# A minibinder against Halorhodospira cyclic-AMP phosphodiesterase

The starting design was a helical, 64-residue minibinder that laid its second, third and fourth helices against loops and helices of a cyclic-AMP phosphodiesterase from Halorhodospira. All structures and binding effects described here were computed, and none was measured.

Target sequence: MELRALGTSGGIGQGLRTTALLVDGWLLVDAGSGVGDLTAAELGGIRDVLLTHAHLDHIAYLGLMADARIGDDSPPIRVHAPAPTLDALRAHLFNGVLWPDFTAIPTREEPVLTLHPLAPDQAVPIGALHVTPLPAQHAVPAVGYRIEDGHACFVFTGDTGPCPTFWQRLLEAEPPDALIIECAFPDALRSLALQVGHFTPGLLIDQLRQLPSGVQVWVSHLKPSAAARIEQELREQAAAARVAIELLGSGDQLRL

Starting binder sequence: MTEFEREYNELYERLEEEAAQGMSKEEKADIFLEFVDANPEEADKLFESFTLEESIDLLSLLMN

Predicted complex (target, then binder):
Amino acid sequence: MELRALGTSGGIGQGLRTTALLVDGWLLVDAGSGVGDLTAAELGGIRDVLLTHAHLDHIAYLGLMADARIGDDSPPIRVHAPAPTLDALRAHLFNGVLWPDFTAIPTREEPVLTLHPLAPDQAVPIGALHVTPLPAQHAVPAVGYRIEDGHACFVFTGDTGPCPTFWQRLLEAEPPDALIIECAFPDALRSLALQVGHFTPGLLIDQLRQLPSGVQVWVSHLKPSAAARIEQELREQAAAARVAIELLGSGDQLRL
Amino acid sequence: MTEFEREYNELYERLEEEAAQGMSKEEKADIFLEFVDANPEEADKLFESFTLEESIDLLSLLMN
Repeated sequence: MELRALGTSGGIGQGLRTTALLVDGWLLVDAGSGVGDLTAAELGGIRDVLLTHAHLDHIAYLGLMADARIGDDSPPIRVHAPAPTLDALRAHLFNGVLWPDFTAIPTREEPVLTLHPLAPDQAVPIGALHVTPLPAQHAVPAVGYRIEDGHACFVFTGDTGPCPTFWQRLLEAEPPDALIIECAFPDALRSLALQVGHFTPGLLIDQLRQLPSGVQVWVSHLKPSAAARIEQELREQAAAARVAIELLGSGDQLRL
Repeated sequence: MTEFEREYNELYERLEEEAAQGMSKEEKADIFLEFVDANPEEADKLFESFTLEESIDLLSLLMN
């Protein structure tokens, strides 16, 4: 299993790309601005999209991906997410106002996109992969994902603050090879982070002590305006707690 | 209203004005985080009292 981090930023800025992970060249996990760095051939190879939630930085390029497929004889892109996230796309993106309804274009029988609701905690086959939505604590309905191919497994949290049910699910299952987890704000903003459903370094490192050995931890989704401070706090506290972490950057490739 | 809350309100208004005049979000964040670092317990107590809307407004000013 190969992961390409197309975007890992918690916001925009020169050279920054918002959340998008490409799995094995065909499964996209979130459709942030990192999608814009793909070639036409790579875009054409995307078959399935998983969405963690409907915040704009995670869906920003979904409509543009659909637009690029008009006139292509390829099968529809299958978009998978919990029902509230898909409802938000119908109401606020694919509504004929913000963007054309690509679930009905060119026809409802042969659209550019199809929408596929995921049930909580239910593993589903998507191509050669098995995908399980995981709980998240965020300001809007949100999930993480467990993704496995029978040889390798990774977990992506999406956007979340501390979420006890997520950790319960993670620890009840076989340990993943990698965990990709967010850290959006510095410790000084801890109370605000908790209210909006994000991590700070102290909250994150404290939670990571629960992990069994052998799980690679990659930290993503740093807010750009405080990224240097967040990184410094993460490195200092991870070292003090003897917790191994790496920062996930745009363009990074993980082979599991 | 506490003295800390008055200082917070004044700083918030100043940063809104500075942002309108072109101050970067990194510069706003640095100034605000310095204020918080000087008063960590009072800031934490104030933030715990925020509604979700107040928290989003502040984070939008500083981070988004």

Binder residues Phe47, Phe50, Leu58 and Leu59 gathered around the target's Leu192. Nearby, binder Leu33 rested on target Pro186 and Leu189, and binder Met63 on target Phe185 and Lys223. The binder's Asp37 and Asp44 formed salt bridges with the target's Arg229 and Arg190, respectively. Throughout, residues numbered up to 64 are the binder's and higher ones are the target's. Each variant was built on the current lead, initially this design.

## The target helix around Ser191 and Gln195

The first variant changed glutamate 48 to lysine, leucine 52 to valine and asparagine 64 to histidine. Glu48 had grazed Ser191 and Gln195, Leu52 had grazed Gln195 and Val196, and Asn64 had no lasting contact. The combination was predicted to be tolerated, without benefit, and was not kept. Val52 slipped away from Val196, but little else changed at these peripheral positions.

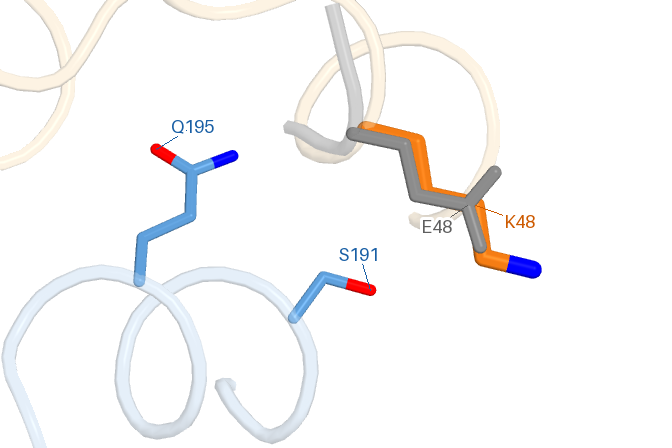
Glutamate 48 to lysine beside Ser191 and Gln195, with the old side chain gray, the new one orange and target residues blue. Each close-up shows one of several predicted models, with close polar atoms joined by dashes; the description keeps to bonds found in a majority of the models.

Next came aspartate 37 to tyrosine, glutamate 48 to arginine and leucine 59 to isoleucine. Asp37 had paired with Arg229, Glu48 lay at the rim, and Leu59 had touched Phe185, Leu192 and Val196. The predicted effect was strongly negative. The model could not place the binder reliably, so the lost salt bridge and the altered branching at 59 remained only possible causes.

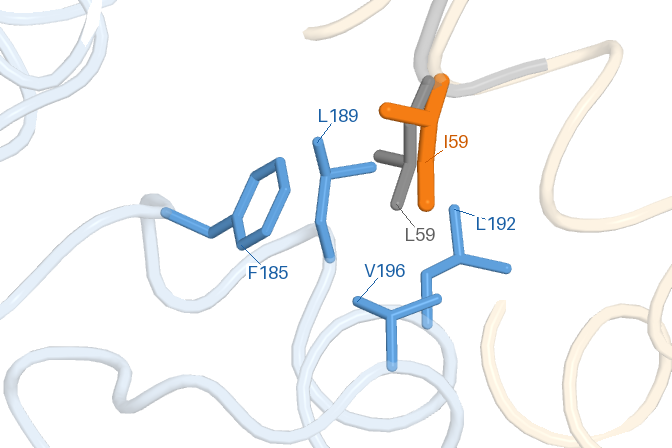
Leucine 59 to isoleucine among target Phe185, Leu189, Leu192 and Val196.

Glutamate 26 to aspartate and aspartate 44 to asparagine altered one acid lying against Ser225 and another engaging Arg190 and Ser191. This variant came out behind in the prediction. Asn44 kept the hydrogen bond to Ser191 but, being neutral, lost the salt bridge, while the shorter Asp26 only brushed Pro224 and Ser225. Either loss could have mattered.

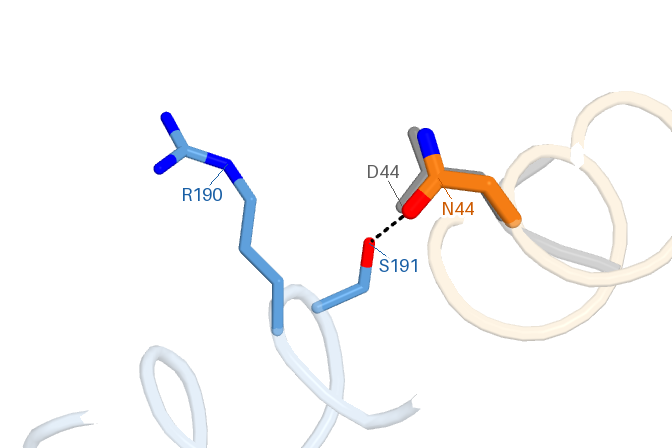
Aspartate 44 to asparagine beside target Arg190 and Ser191.

Glutamate 48 to lysine was then tried alone, on the third helix at the fringe of Ser191 and Gln195. It was predicted to be advantageous and gave the new current lead. Lys48 made the same faint contacts, which left the gain unexplained. Its two companion changes in the first variant had apparently offset the benefit.

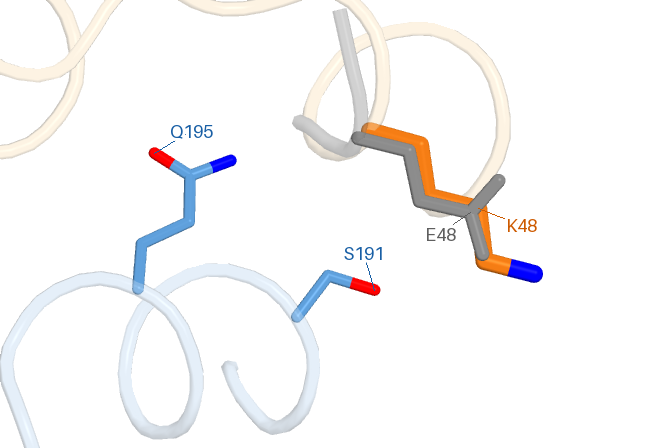
Glutamate 48 to lysine near target Ser191 and Gln195.

## The loops bearing Phe185 and Lys223

Methionine 63 to lysine replaced the fourth-helix side chain that lay against Phe185 and Lys223. By the model, this variant was far less likely to bind. Lys63 held no stable contact, and both Glu26's packing and Leu62's backbone hydrogen bond with Ser225 disappeared. A positive charge probably suited neither the nonpolar ring nor the neighboring target lysine.

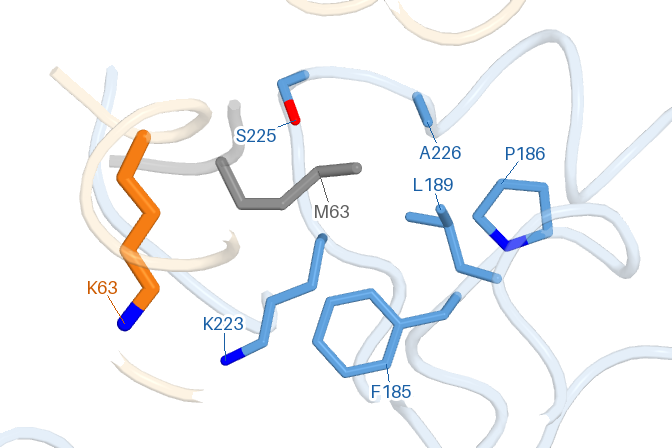
Methionine 63 to lysine near target Phe185, Leu189, Lys223 and Ser225.

Another variant combined lysine 25 to alanine, at a contact with Ser225, and methionine 63 to phenylalanine, facing Phe185 and Lys223. It came out ahead in the prediction, and both changes were carried forward. Phe63 reached Leu189 and Ala226 as well as the old partners, and Phe47 gained Leu189, although Ala25 only skimmed Ser225 and Leu62 lost its hydrogen bond. The broad ring plausibly filled this site better, but neither change was tested alone.

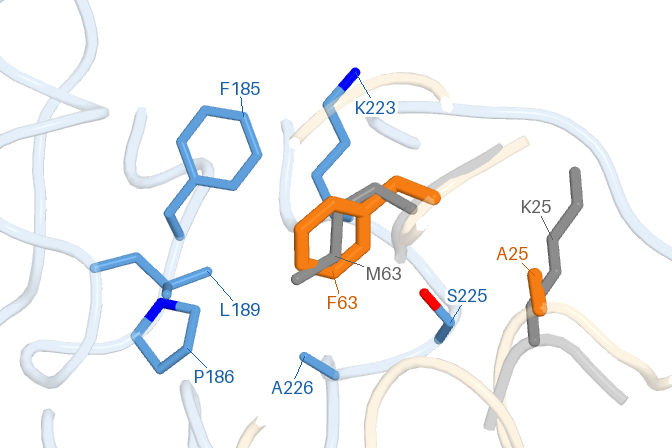
Methionine 63 to phenylalanine and lysine 25 to alanine, with target Phe185, Leu189, Lys223, Ser225 and Ala226.

Alanine 29 to arginine and phenylalanine 63 to tyrosine followed. Ala29 had scarcely reached Ser225, whereas Phe63 spanned both loops. The pair was predicted to be severely damaging. No dependable arrangement emerged to explain this; a bulky arginine or a buried hydroxyl might have been responsible.

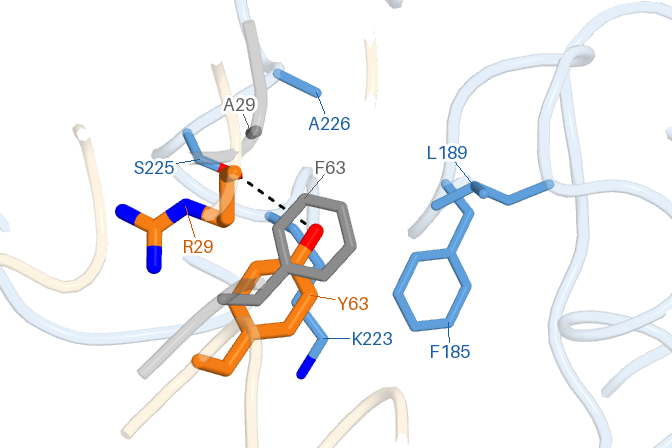
Phenylalanine 63 to tyrosine and alanine 29 to arginine near target Phe185, Lys223 and Ser225.

## Leu192 and the binder's third helix

Aspartate 44 to glutamine and leucine 58 to tryptophan enlarged a hydrogen-bond partner of Ser191 and a packing partner of Leu192. The variant fell far behind in the prediction. Gln44 bonded to Ser191 and to the backbone of Ala188 and Ser191, but Trp58 hardly met Leu192. The added bonds seemingly could not make up for poorer packing, the missing charge, or both.

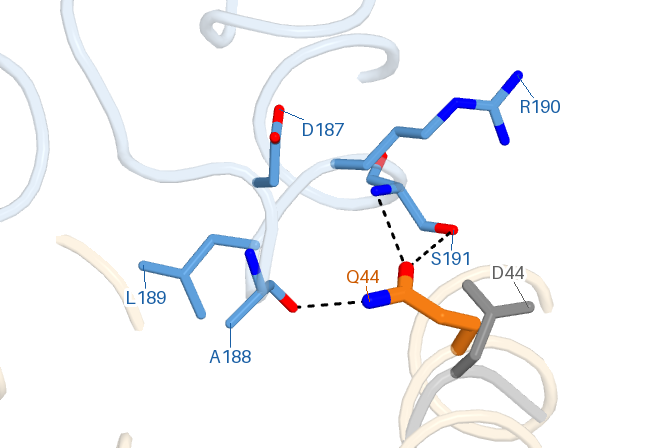
Aspartate 44 to glutamine beside target Ala188, Arg190 and Ser191.

Phenylalanine 47 to serine came with threonine 51 to serine. Phe47 had covered Leu189 and Leu192, while the loop residue Thr51 had brushed Gln195. The model predicted a large negative effect. Ser47 retained Leu192 and a backbone hydrogen bond to Gln195 but lost Leu189, and Ser51 behaved like threonine. Reduced nonpolar coverage was the likelier cause.

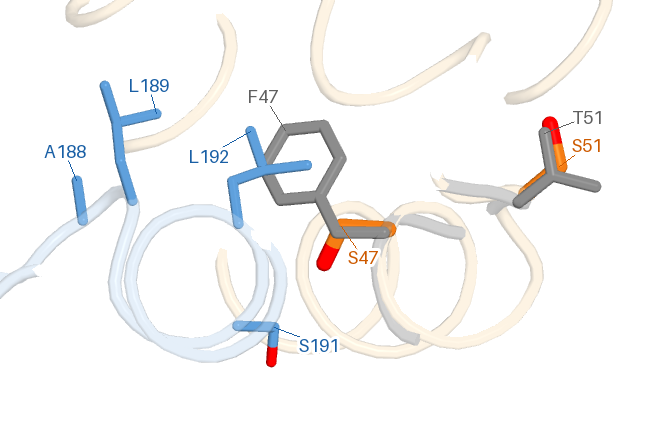
Phenylalanine 47 to serine and threonine 51 to serine, with target Leu189, Ser191 and Leu192.

Lysine 45 to glutamate reversed a third-helix charge that had no persistent target partner. The predicted effect was neutral, and the current lead stayed. Glu45 found no partner either, consistent with a position outside the interface.

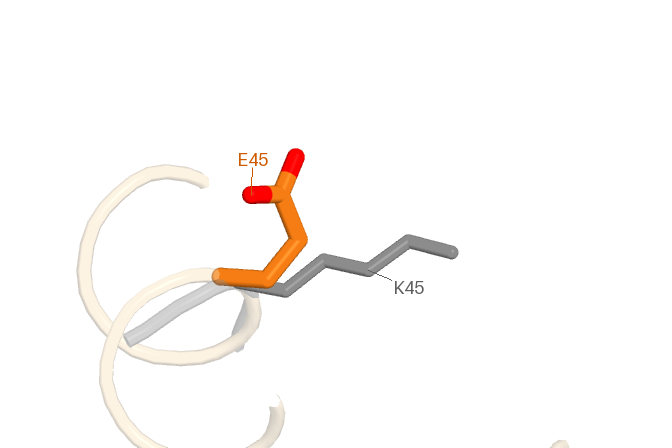
Lysine 45 to glutamate, with no target residue close enough to be drawn.

## The surface from Leu189 across to Ser225

Alanine 29 to tyrosine, leucine 62 to serine and phenylalanine 63 to isoleucine were made together. Ala29 and Leu62 had lightly touched Ser225, and Phe63 had contacted Phe185, Leu189, Lys223 and Ala226. Binding became much less likely, by the model. Tyr29 spread over Pro186, Leu189, Ser225 and Ala226, but Ile63 kept only Lys223, and Phe47 lost Leu189. The new ring may have displaced more useful packing than it supplied.

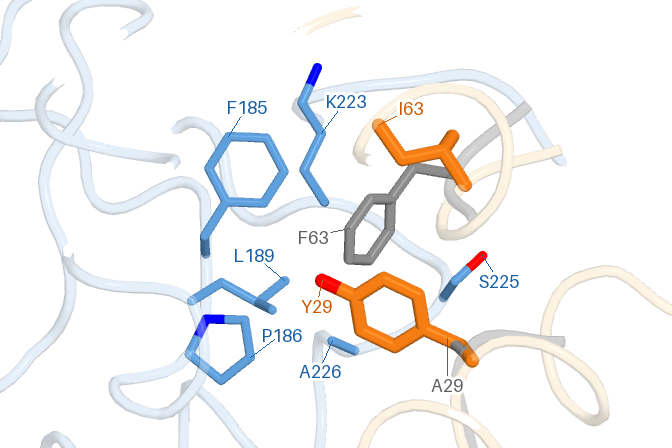
Phenylalanine 63 to isoleucine and alanine 29 to tyrosine near target Phe185, Pro186, Leu189 and Lys223.

The next variant changed lysine 48 to glutamine at the rim, leucine 58 to methionine against Leu192, and phenylalanine 63 to valine between the loops. It was predicted to be damaging. Gln48 and Met58 preserved their predecessors' contacts, and Leu62 regained its hydrogen bond, but Val63 disengaged and Phe47 again lost Leu189. Valine was probably too short, though giving up Lys48 could also have contributed.

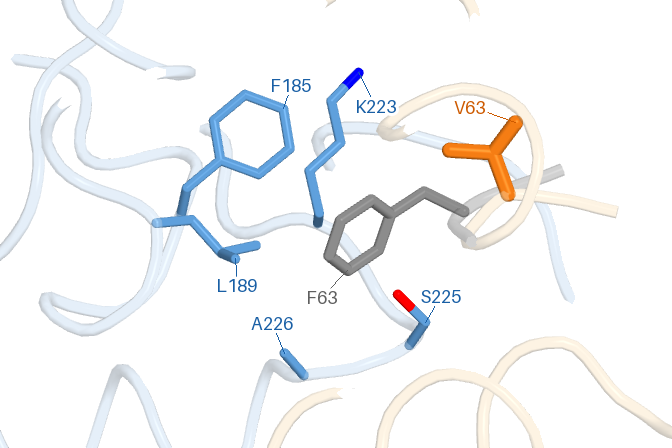
Phenylalanine 63 to valine near target Phe185, Leu189, Lys223 and Ala226.

Alanine 25 to lysine, a reversion, was combined with lysine 28 to leucine and lysine 45 to glutamate. Ala25 had grazed Ser225, and neither lysine had a steady partner. The predicted effect was positive, and all three changes entered the current lead. The new residues made no additional contacts, but Ser225 gained Leu62's backbone hydrogen bond and Phe63's packing while losing Glu26's. The benefit may have been indirect and could not be assigned to one change.

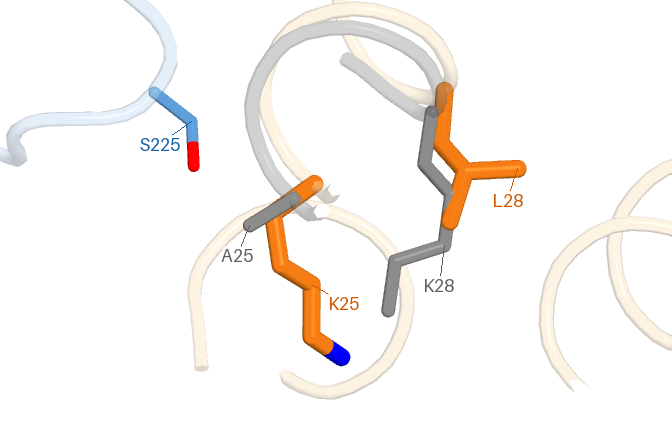
Alanine 25 to lysine and lysine 28 to leucine, with target Ser225.

Phenylalanine 63 to aspartate removed a ring that now touched Phe185, Leu189, Lys223, Ser225 and Ala226. The prediction put this variant behind. Asp63 stayed against Lys223 and hydrogen-bonded to Ser225, but abandoned the nonpolar partners. Those polar interactions probably compensated only in part.

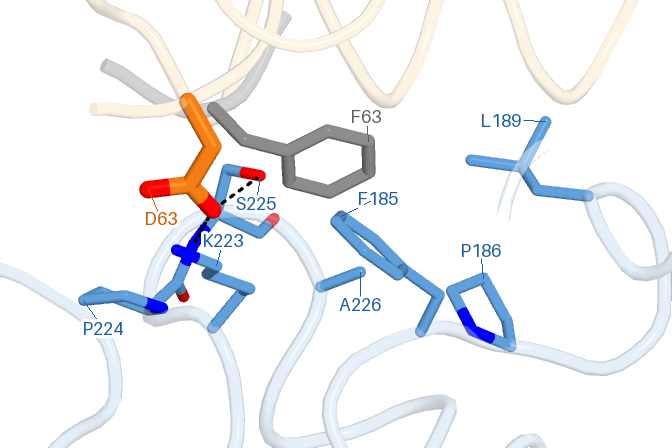
Phenylalanine 63 to aspartate among target Phe185, Leu189, Lys223 and Ser225.

## The nonpolar strip of Ala188, Leu189 and Leu192

Glutamate 26 to serine, valine 36 to methionine and phenylalanine 47 to valine came next. Glu26 had skimmed Ser225, Val36 had rested on Ala188, and Phe47 had covered both leucines. The set was predicted to be highly damaging. Ser26 still skimmed Ser225, but Met36 largely left Ala188, and Val47 lost Leu189 and its bond to Gln195. Leu33 and Phe50 also lost contacts, suggesting that the disruption spread.

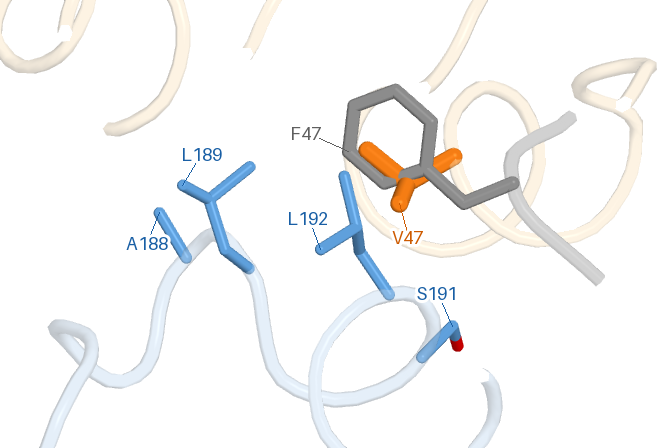
Phenylalanine 47 to valine beside target Ala188, Leu189, Ser191 and Leu192.

Leucine 33 to phenylalanine and phenylalanine 63 to serine altered the second helix's contact with Pro186, Leu189 and Arg229, along with the ring spanning the loops. This variant finished far behind in the prediction. Phe33 added Ala188 and Ala226, yet Ser63 made only glancing contacts, Val36 lost Ala188, and Phe47 lost Leu189 and Gln195. A ring at 33 apparently could not stand in for one at 63, and may have crowded its neighbors.

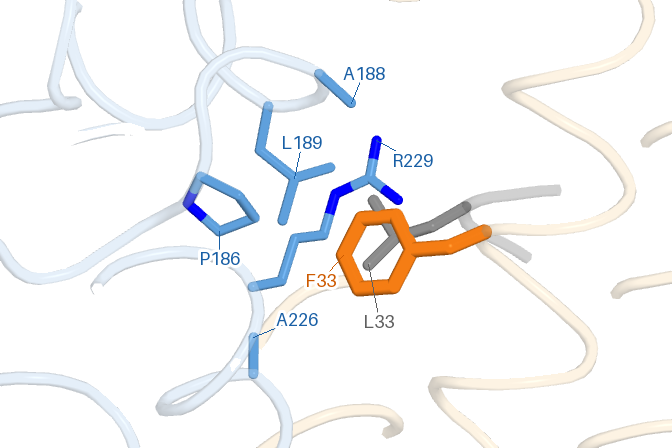
Leucine 33 to phenylalanine among target Pro186, Ala188, Leu189, Ala226 and Arg229.

Phenylalanine 50 to serine shortened a loop residue that lay on Leu192 and bonded through its backbone to Gln195. By the model, the variant was less likely to bind. The backbone bond survived while the packing vanished, which implied that the ring itself contributed.

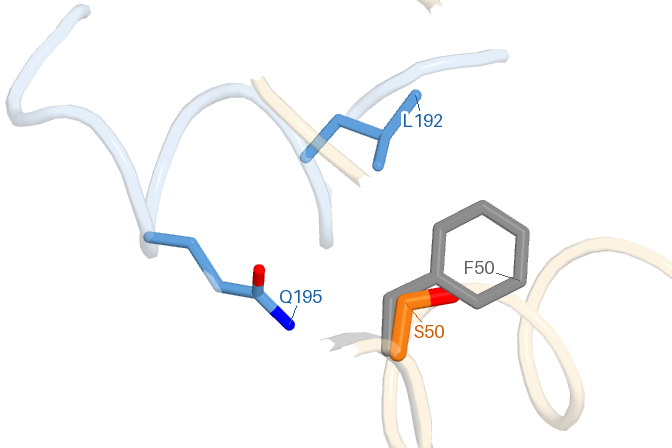
Phenylalanine 50 to serine beside target Leu192 and Gln195.

## The whole interface

The best design carried lysine 28 to leucine, lysine 45 to glutamate, glutamate 48 to lysine and methionine 63 to phenylalanine. It came out far ahead of the start in the prediction, with a confidently modelled interface.

Final binder sequence: MTEFEREYNELYERLEEEAAQGMSKEELADIFLEFVDANPEEADELFKSFTLEESIDLLSLLFN

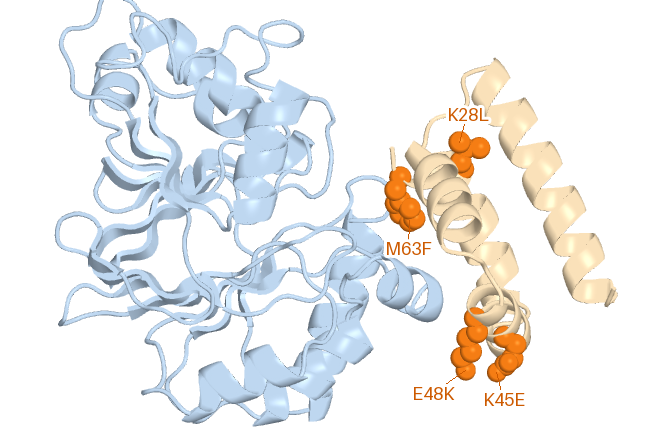
The final complex, with the target pale blue, the binder pale orange and side chains that differ from the start as orange spheres.

The predictions favored continuous nonpolar coverage of the target's Phe185, Leu189 and Leu192. Phenylalanines at binder positions 47, 50 and 63 supplied it, supported by Phe32 and the aliphatic Leu33, Val36, Leu58 and Leu59. Around them, the favored design kept acids at 37 and 44 for Arg229 and Ser191, Ser55 for Gln195, and backbone hydrogen bonds to Gln195 and Ser225. At position 48, the model preferred lysine to glutamate.

The predictions argued against a charge at 63 and against shrinking the rings at 47, 50 or 63. Bulkier residues at 29, 33, 36 and 58 also appeared in losing variants, though always alongside other changes. New contacts elsewhere did not rescue any variant that gave up this central packing.